Side-chain swaps in a nanobody against a plasmodesmata callose-binding protein

The target was a protein annotated as a plasmodesmata callose-binding protein, from Mesangiospermae: MHKGLAFCLLLSLSICNLIPPSMARNGVVTMELWCVAKNNAEDAQLQSALDWACGAGGADCSPIQQGGPCYDSTDIQNTASYVFNDYFLKHGMTDESCNFDNTAALTSLNPSYNKCKFPSR

The starting binder was this nanobody, numbered sequentially along the chain: EVQLVESGGGLVQPGGSLRLSCAASGVTSSSYTMGWFRQAPGKGREFVATHRVRRKSDRTNYADSVKGRFTISRDNAGNSVYLQMNSLRAEDTAVYYCLFEQWVGGGDGGDVDYWGQGTQVTVSS

Predicted starting complex, target first:
């Protein structure tokens, strides 16, 4: 309406809500983001979310299959994290695309393991 | 609220060693990730190492440039993380920052990051 709205984009209450606090997570826009399984997520919940992501979710799960670089039959948090991140990158990197029934969280700390390299934006 | 205190930086000759510490206070979660970034003059912050505190077993990861030379560890009794830096090179000169990621709440966007103020590491003859 008035110039105060446009002129005070950084000071306007309505404009100050355009960038959520989580977007300023590290204070530097060059920080990478990944979507990974929560450190304390239950294995059964992770398995259910992983099955959905690989199926109806449309994530590329071939790297976590036997013979793939991300295969890990002993640590579902690793394999679910890879698949969650693949889905996340394909769906706009939104908070909603990193939910997986509350089993996933964002991180700026590189989650790659062994020969499994996690892509990032 | 979480507060981080970094220490252990300094001046060291090439090939030398330093051990950085990051003590976290105010931690309210048993599920968190700590790690190190570094920033050389005129460059952006670069990932160095991470230590994920997980339910079954902790997990570590390193940038390729430091693998085999740097080791991240933590104090089992406290919320401190350490970075042992061996075989230091001139290109390791940077301000080293500790990052603490606390994952709270069930899947909302309420996760909070805490940064230390940094400790200078200078590798020079």

All structures and effects on binding described here were computed predictions, not laboratory measurements.

1. The first variant had aspartate in place of Val104, a CDR3 residue with no steady target contact. The predicted verdict was neutral, and the starting design remained the reference, the best design so far. Aspartate found no lasting partner either, which probably explained the tolerance.

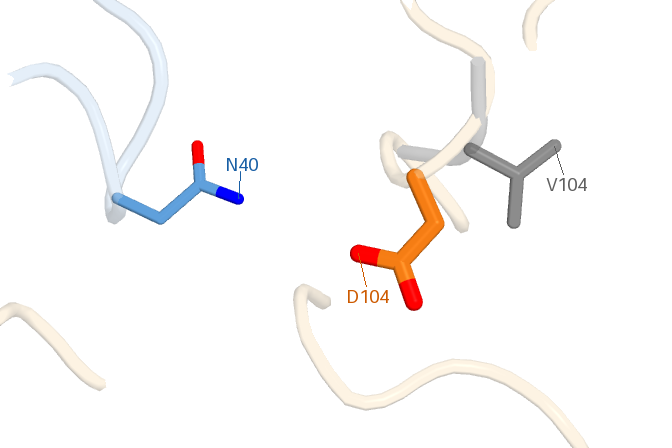
Aspartate (orange) in place of Val104 (gray), with target Asn40 (blue). Each close-up shows one of several predicted models, with close polar atoms joined by dashes; the text follows the consensus of the predictions, so the two can differ.

2. Leucine went in place of Asp111, a CDR3 residue that grazed target Ala105 and Leu106. Modelling suggested far poorer binding than the reference. Leucine rested against target Leu106 and Thr107, while binder Phe47 lost contact with target Leu109. The added nonpolar surface apparently could not replace the carboxylate.

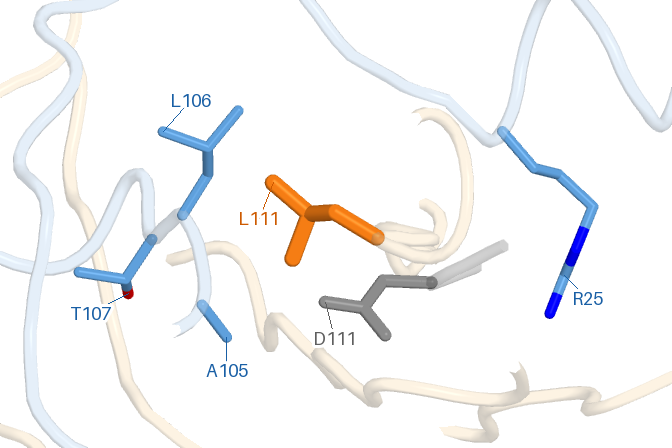
Leucine in place of Asp111, with target Ala105, Leu106 and Thr107.

3. Lysine went in place of Arg59, which formed a salt bridge from CDR2 to target Asp75. With this swap, the binder was predicted to grip more tightly, and it became the reference. Lysine traded the bridge for hydrogen bonds to target Asn78 and the Pro111 backbone, and binder Arg52 gained one to the target's Leu109 backbone. A smaller side chain may have fitted this site better.

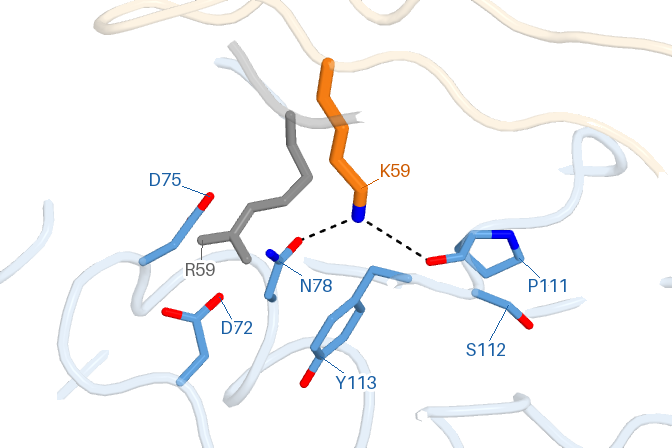
Lysine in place of Arg59, with target Asp75, Asn78 and Pro111.

4. Tyrosine went in place of binder Asp111, which now hydrogen-bonded to the target's Leu106 backbone. Predicted binding dropped far below the reference. In a shifted pose, tyrosine lay against target Ala105, Leu106 and Thr107 and bonded to the Asn39 and Leu106 backbones. Binder Phe47 left target Leu109 and Asn110, so exchanging the carboxylate for a ring may have cost packing elsewhere.

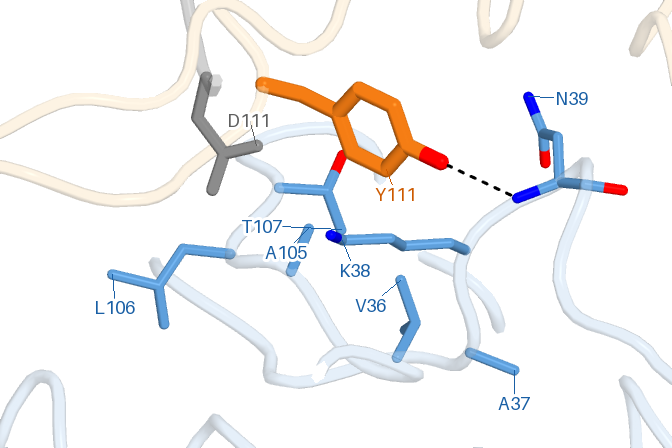
Tyrosine in place of Asp111, with target Asn39, Ala105, Leu106 and Thr107.

5. This variant carried glutamate in place of Leu99, a CDR3 residue lying against target Leu109. The computed verdict was a large loss. Glutamate hydrogen-bonded to target Ser108 but gave up the leucine-to-leucine contact. Burying a charge beside a hydrophobic side chain probably cost more than the bond returned.

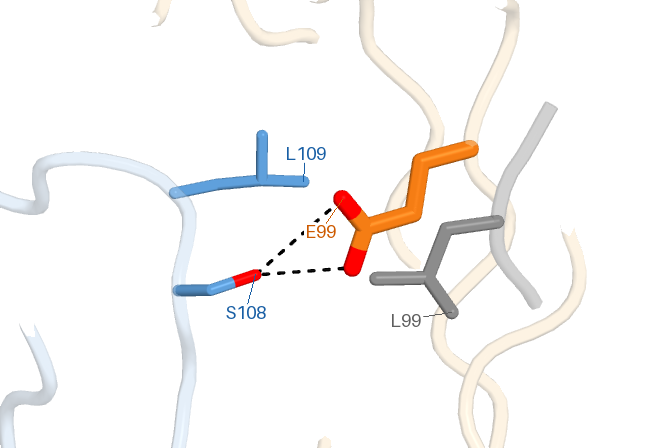
Glutamate in place of Leu99, with target Ser108 and Leu109.

6. Arginine went in place of CDR3's Glu101, which touched target Thr107 and Leu109 and hydrogen-bonded to Thr107 and the Ser108 backbone. Modelling suggested much poorer binding. No reliable pose emerged, but a longer, positive hydrogen-bond donor was presumably a poor substitute for an acceptor.

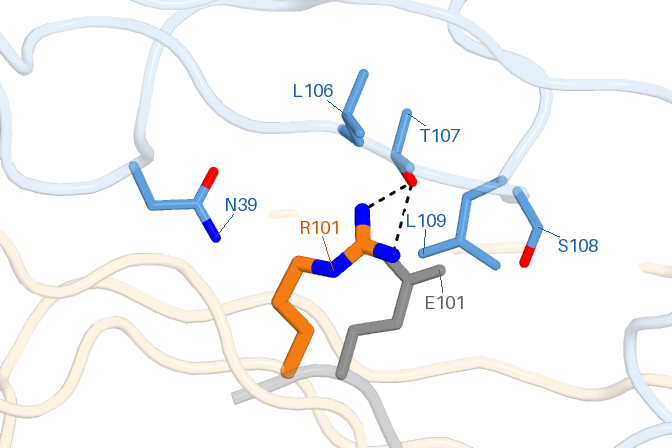
Arginine in place of Glu101, with target Thr107, Ser108 and Leu109.

7. Methionine went in place of Gly35, a CDR1 residue that only brushed target Leu109. Once the swap was made, the expected grip was far looser than the reference's. The binder could not be placed with confidence; possibly there was no room for a long side chain here.

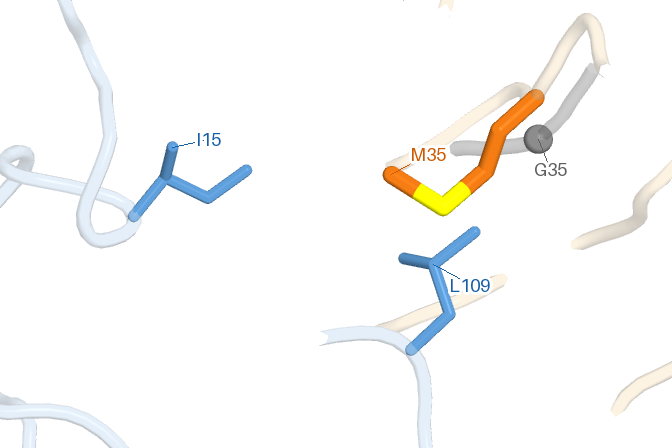
Methionine in place of Gly35, with target Ile15 and Leu109.

8. Serine went in place of binder Asp111, the hydrogen-bond partner of the target's Leu106 backbone. Predicted binding dropped sharply. Serine kept that bond, so the contacts did not explain the result. As with leucine and tyrosine, losing the negative charge may have mattered.

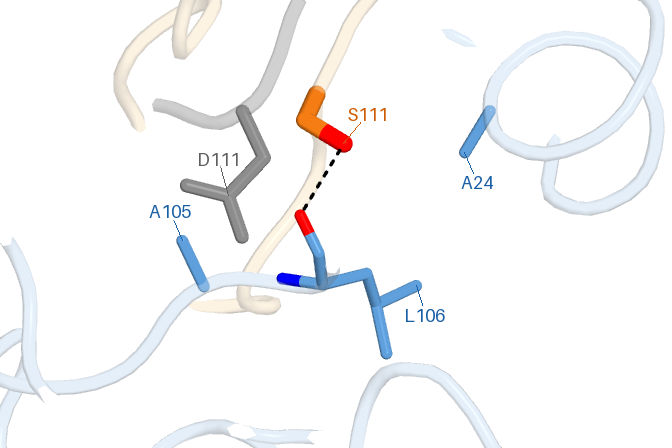
Serine in place of Asp111, with target Ala105 and Leu106.

9. This variant had asparagine in place of CDR1's Thr33, which hydrogen-bonded to target Asn39 and touched Leu109. The predicted verdict was a large loss. Asparagine kept the bond, but both it and binder Phe47 lost contact with target Leu109, and binder Tyr32 lost its backbone bond to target Asn39. Threonine's methyl group probably supplied packing that an amide could not.

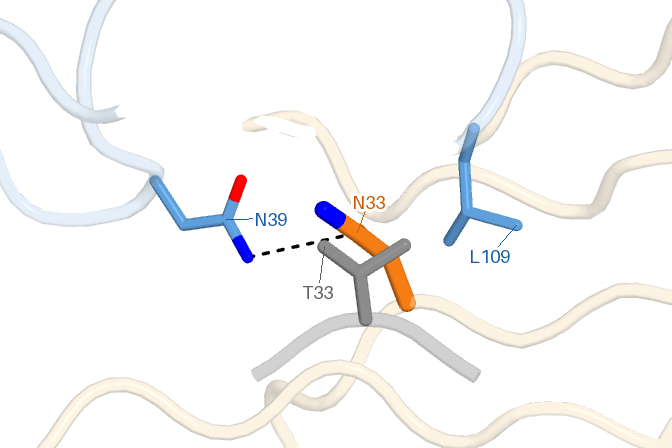
Asparagine in place of Thr33, with target Asn39 and Leu109.

10. Glutamine went in place of CDR3's Trp103, which lay across target Val36, Lys38, Asn39 and Ala105. Modelling suggested better binding, and the variant became the reference, with Lys59 retained. Glutamine kept all those contacts except Val36 and added a hydrogen bond to the target's Asn39 backbone. Pairing an amide with that backbone seemed worth more than aromatic bulk.

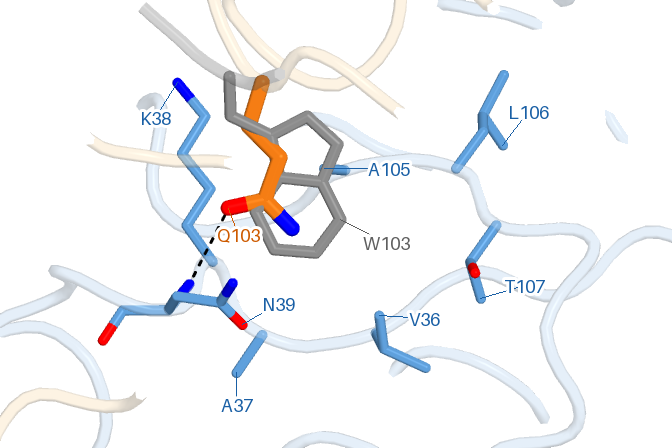
Glutamine in place of Trp103, with target Val36, Lys38, Asn39 and Ala105.

11. Proline went in place of binder Asp111, still bonded to the target's Leu106 backbone. With this swap, the binder was predicted to grip more loosely than the reference. Proline touched target Leu33, Leu106, Thr107 and Ser108, but the pose moved and framework residues Phe37 and Phe47 lost contacts. Extra packing again seemed unable to make up for the carboxylate.

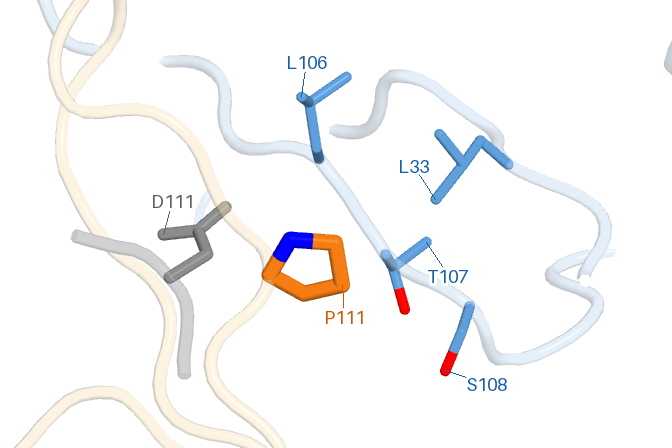
Proline in place of Asp111, with the old binder laid onto the new pose and target Leu33, Leu106, Thr107 and Ser108 shown.

12. Asparagine went in place of CDR1's Tyr32, whose backbone hydrogen-bonded to target Asn39. Computed binding dropped. The bond survived, but the pose shifted, separating binder Phe37 from target Met31 and Ser108, and binder Phe47 from target Leu109. The tyrosine ring may have helped indirectly by shaping its loop.

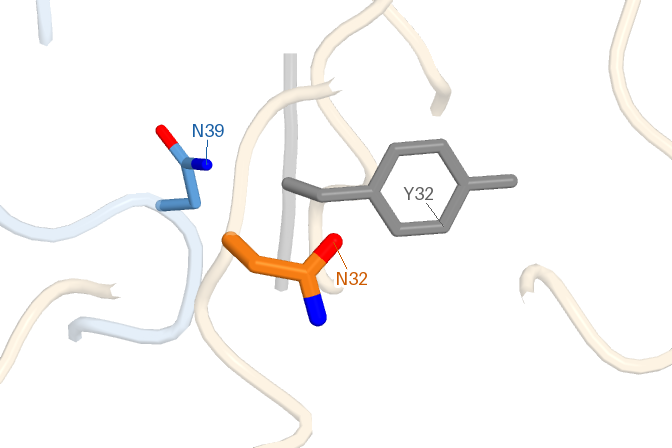
Asparagine in place of Tyr32, with target Asn39.

13. This variant had isoleucine in place of binder Lys59, which touched target Tyr113 and hydrogen-bonded to Asn78 and the Pro111 backbone. The predicted verdict was a gain, making this the reference, with Gln103 retained. Isoleucine kept only the Tyr113 contact, while binder Arg54 lost its salt bridge to target Asp75 and gained a hydrogen bond to target Asn39. A compact nonpolar side chain probably suited the aromatic neighbour better than either long, charged one.

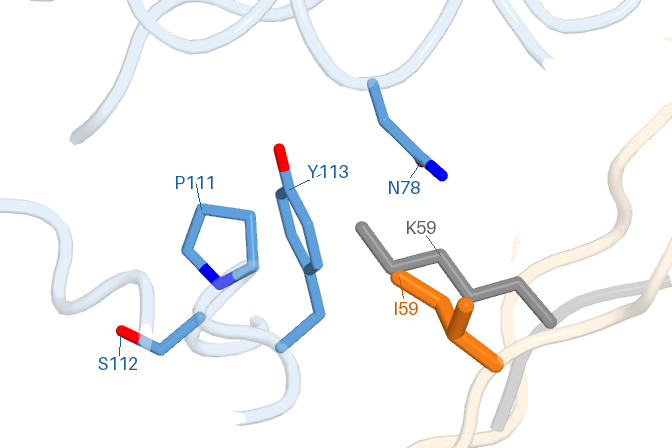
Isoleucine in place of Lys59, with target Asn78, Pro111 and Tyr113.

14. Glycine went in place of Asp113, a CDR3 residue without a steady target partner. Modelling suggested essentially unchanged binding, and the reference stood. Glycine merely skimmed target Pro21 and Ser22, so this position probably contributed little.

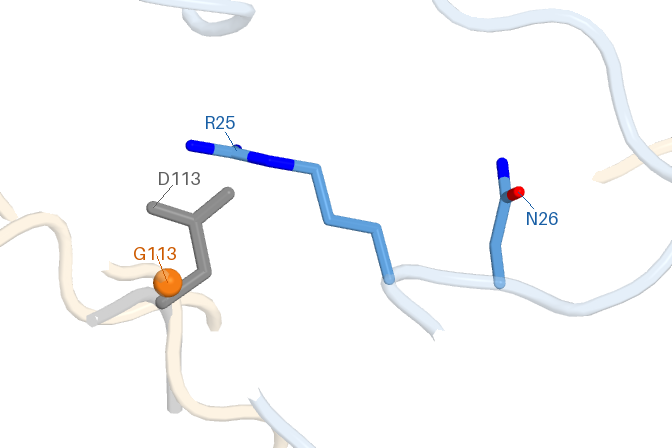
Glycine in place of Asp113, with target Arg25 and Asn26.

15. Threonine went in place of binder Gln103, which touched target Lys38 and Ala105 and bonded to the Asn39 backbone. Once the swap was made, the predicted grip was far looser. The pose shifted, threonine retained only Ala105, and binder Ser31 left target Asn40. The shorter side chain probably could not reach glutamine's other partners.

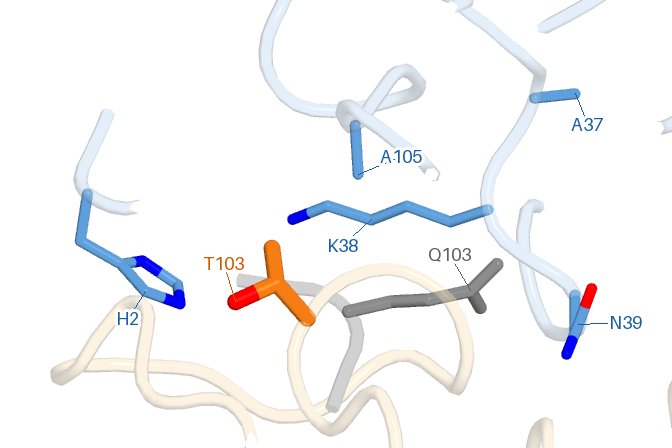
Threonine in place of Gln103, with target Lys38, Asn39 and Ala105.

16. Leucine then went in place of binder Gln103, with its contacts to target Lys38, Asn39 and Ala105. Modelled binding fell far below the reference. Leucine kept Ala105, lost Lys38 and bonded to Asn39 only backbone to backbone. This suggested that glutamine's amide mattered as well as its reach.

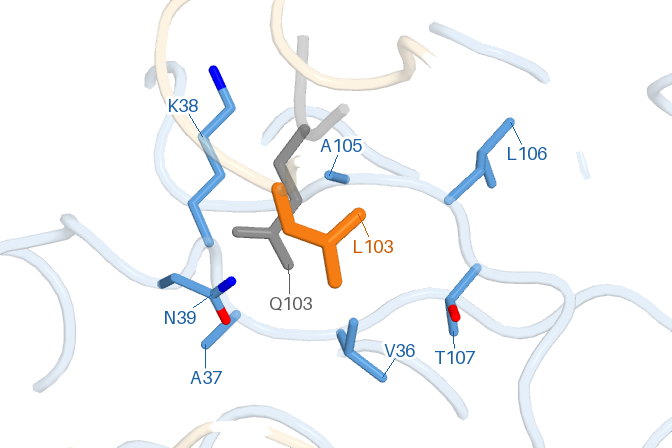
Leucine in place of Gln103, with target Lys38, Asn39 and Ala105.

17. Asparagine went in place of CDR2's Arg55, which formed a salt bridge with target Asp43 and hydrogen bonds with Ala41 and Gln77. The computed verdict was a loss. Asparagine bonded instead to the target's Asn39 and Asn40 backbones and rested on Asn40. A short, neutral side chain probably suited this acidic patch less well.

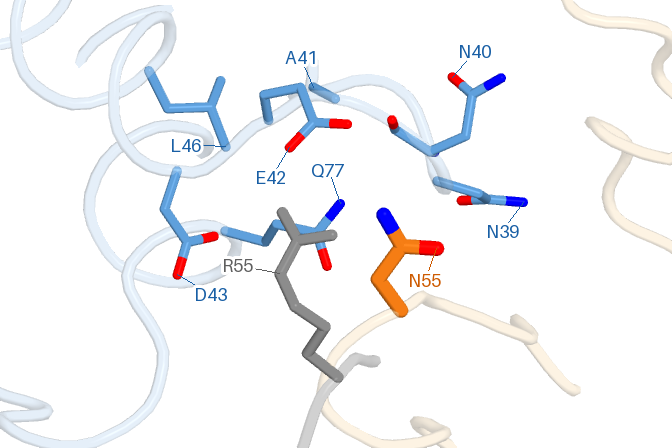
Asparagine in place of Arg55, with target Asn39, Asn40, Ala41, Asp43 and Gln77.

18. Alanine went in place of CDR3's Gly106, which lightly touched target Cys98, Asn99 and Ala104. Modelling suggested about the same binding, and the swap was not kept. Alanine met target Asp95, while binder Arg54 lost its hydrogen bond to target Asn39. There seemed to be room for a methyl group, but no net benefit.

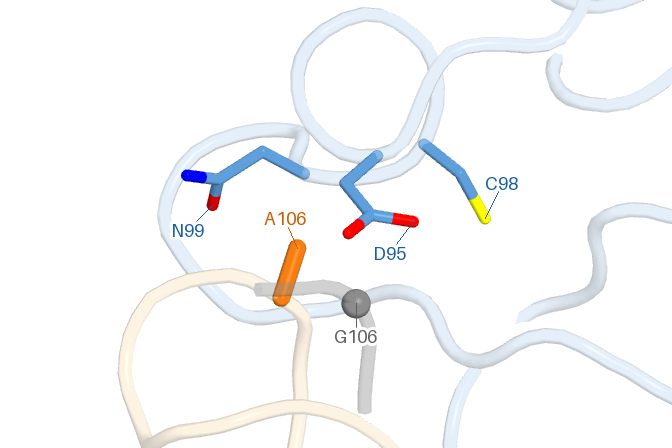
Alanine in place of Gly106, with target Asp95, Cys98 and Asn99.

The best design was variant 13, with isoleucine in place of Arg59 and glutamine in place of Trp103. It was predicted to bind far better than the start, through a confidently modelled interface.

Its sequence was: EVQLVESGGGLVQPGGSLRLSCAASGVTSSSYTMGWFRQAPGKGREFVATHRVRRKSDITNYADSVKGRFTISRDNAGNSVYLQMNSLRAEDTAVYYCLFEQQVGGGDGGDVDYWGQGTQVTVSS

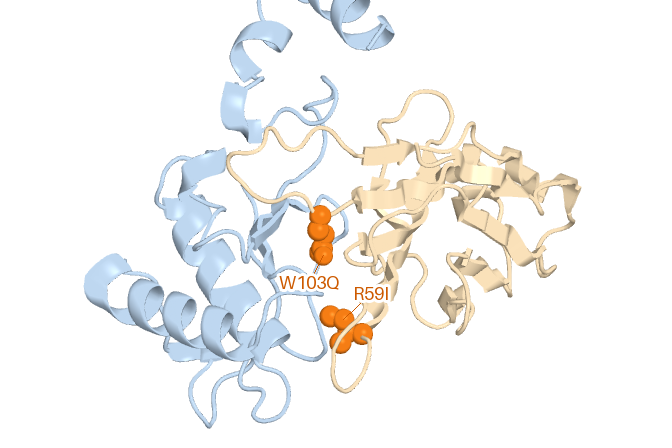
The final complex, with the target pale blue, the binder pale orange, and binder Ile59 and Gln103 as orange spheres.

The predictions favored a binder that surrounded target Leu109 with Thr33, Phe37, Phe47, Thr50 and Leu99, and kept glycine at nearby position 35. Alongside that largely nonpolar cluster, they favored binder Glu101 as a hydrogen-bond partner for target Thr107 and Ser108. Target Asn39 was the polar anchor, bonded by the binder's Tyr32 backbone, Arg54 and Gln103. Among the side chains compared, the preferred ones were a long amide at binder position 103, a compact hydrophobe at 59 against target Tyr113, arginine at 55 facing target Asp43, tyrosine at 32 and aspartate at 111.

The predictions disfavored bulk at binder position 35, an acid at 99, charge reversal at 101, asparagine at 32, 33 or 55, threonine or leucine at 103, and every tested replacement of Asp111, even those that added contacts. Binder positions 104, 106 and 113 each tolerated the one swap tried, without a predicted gain.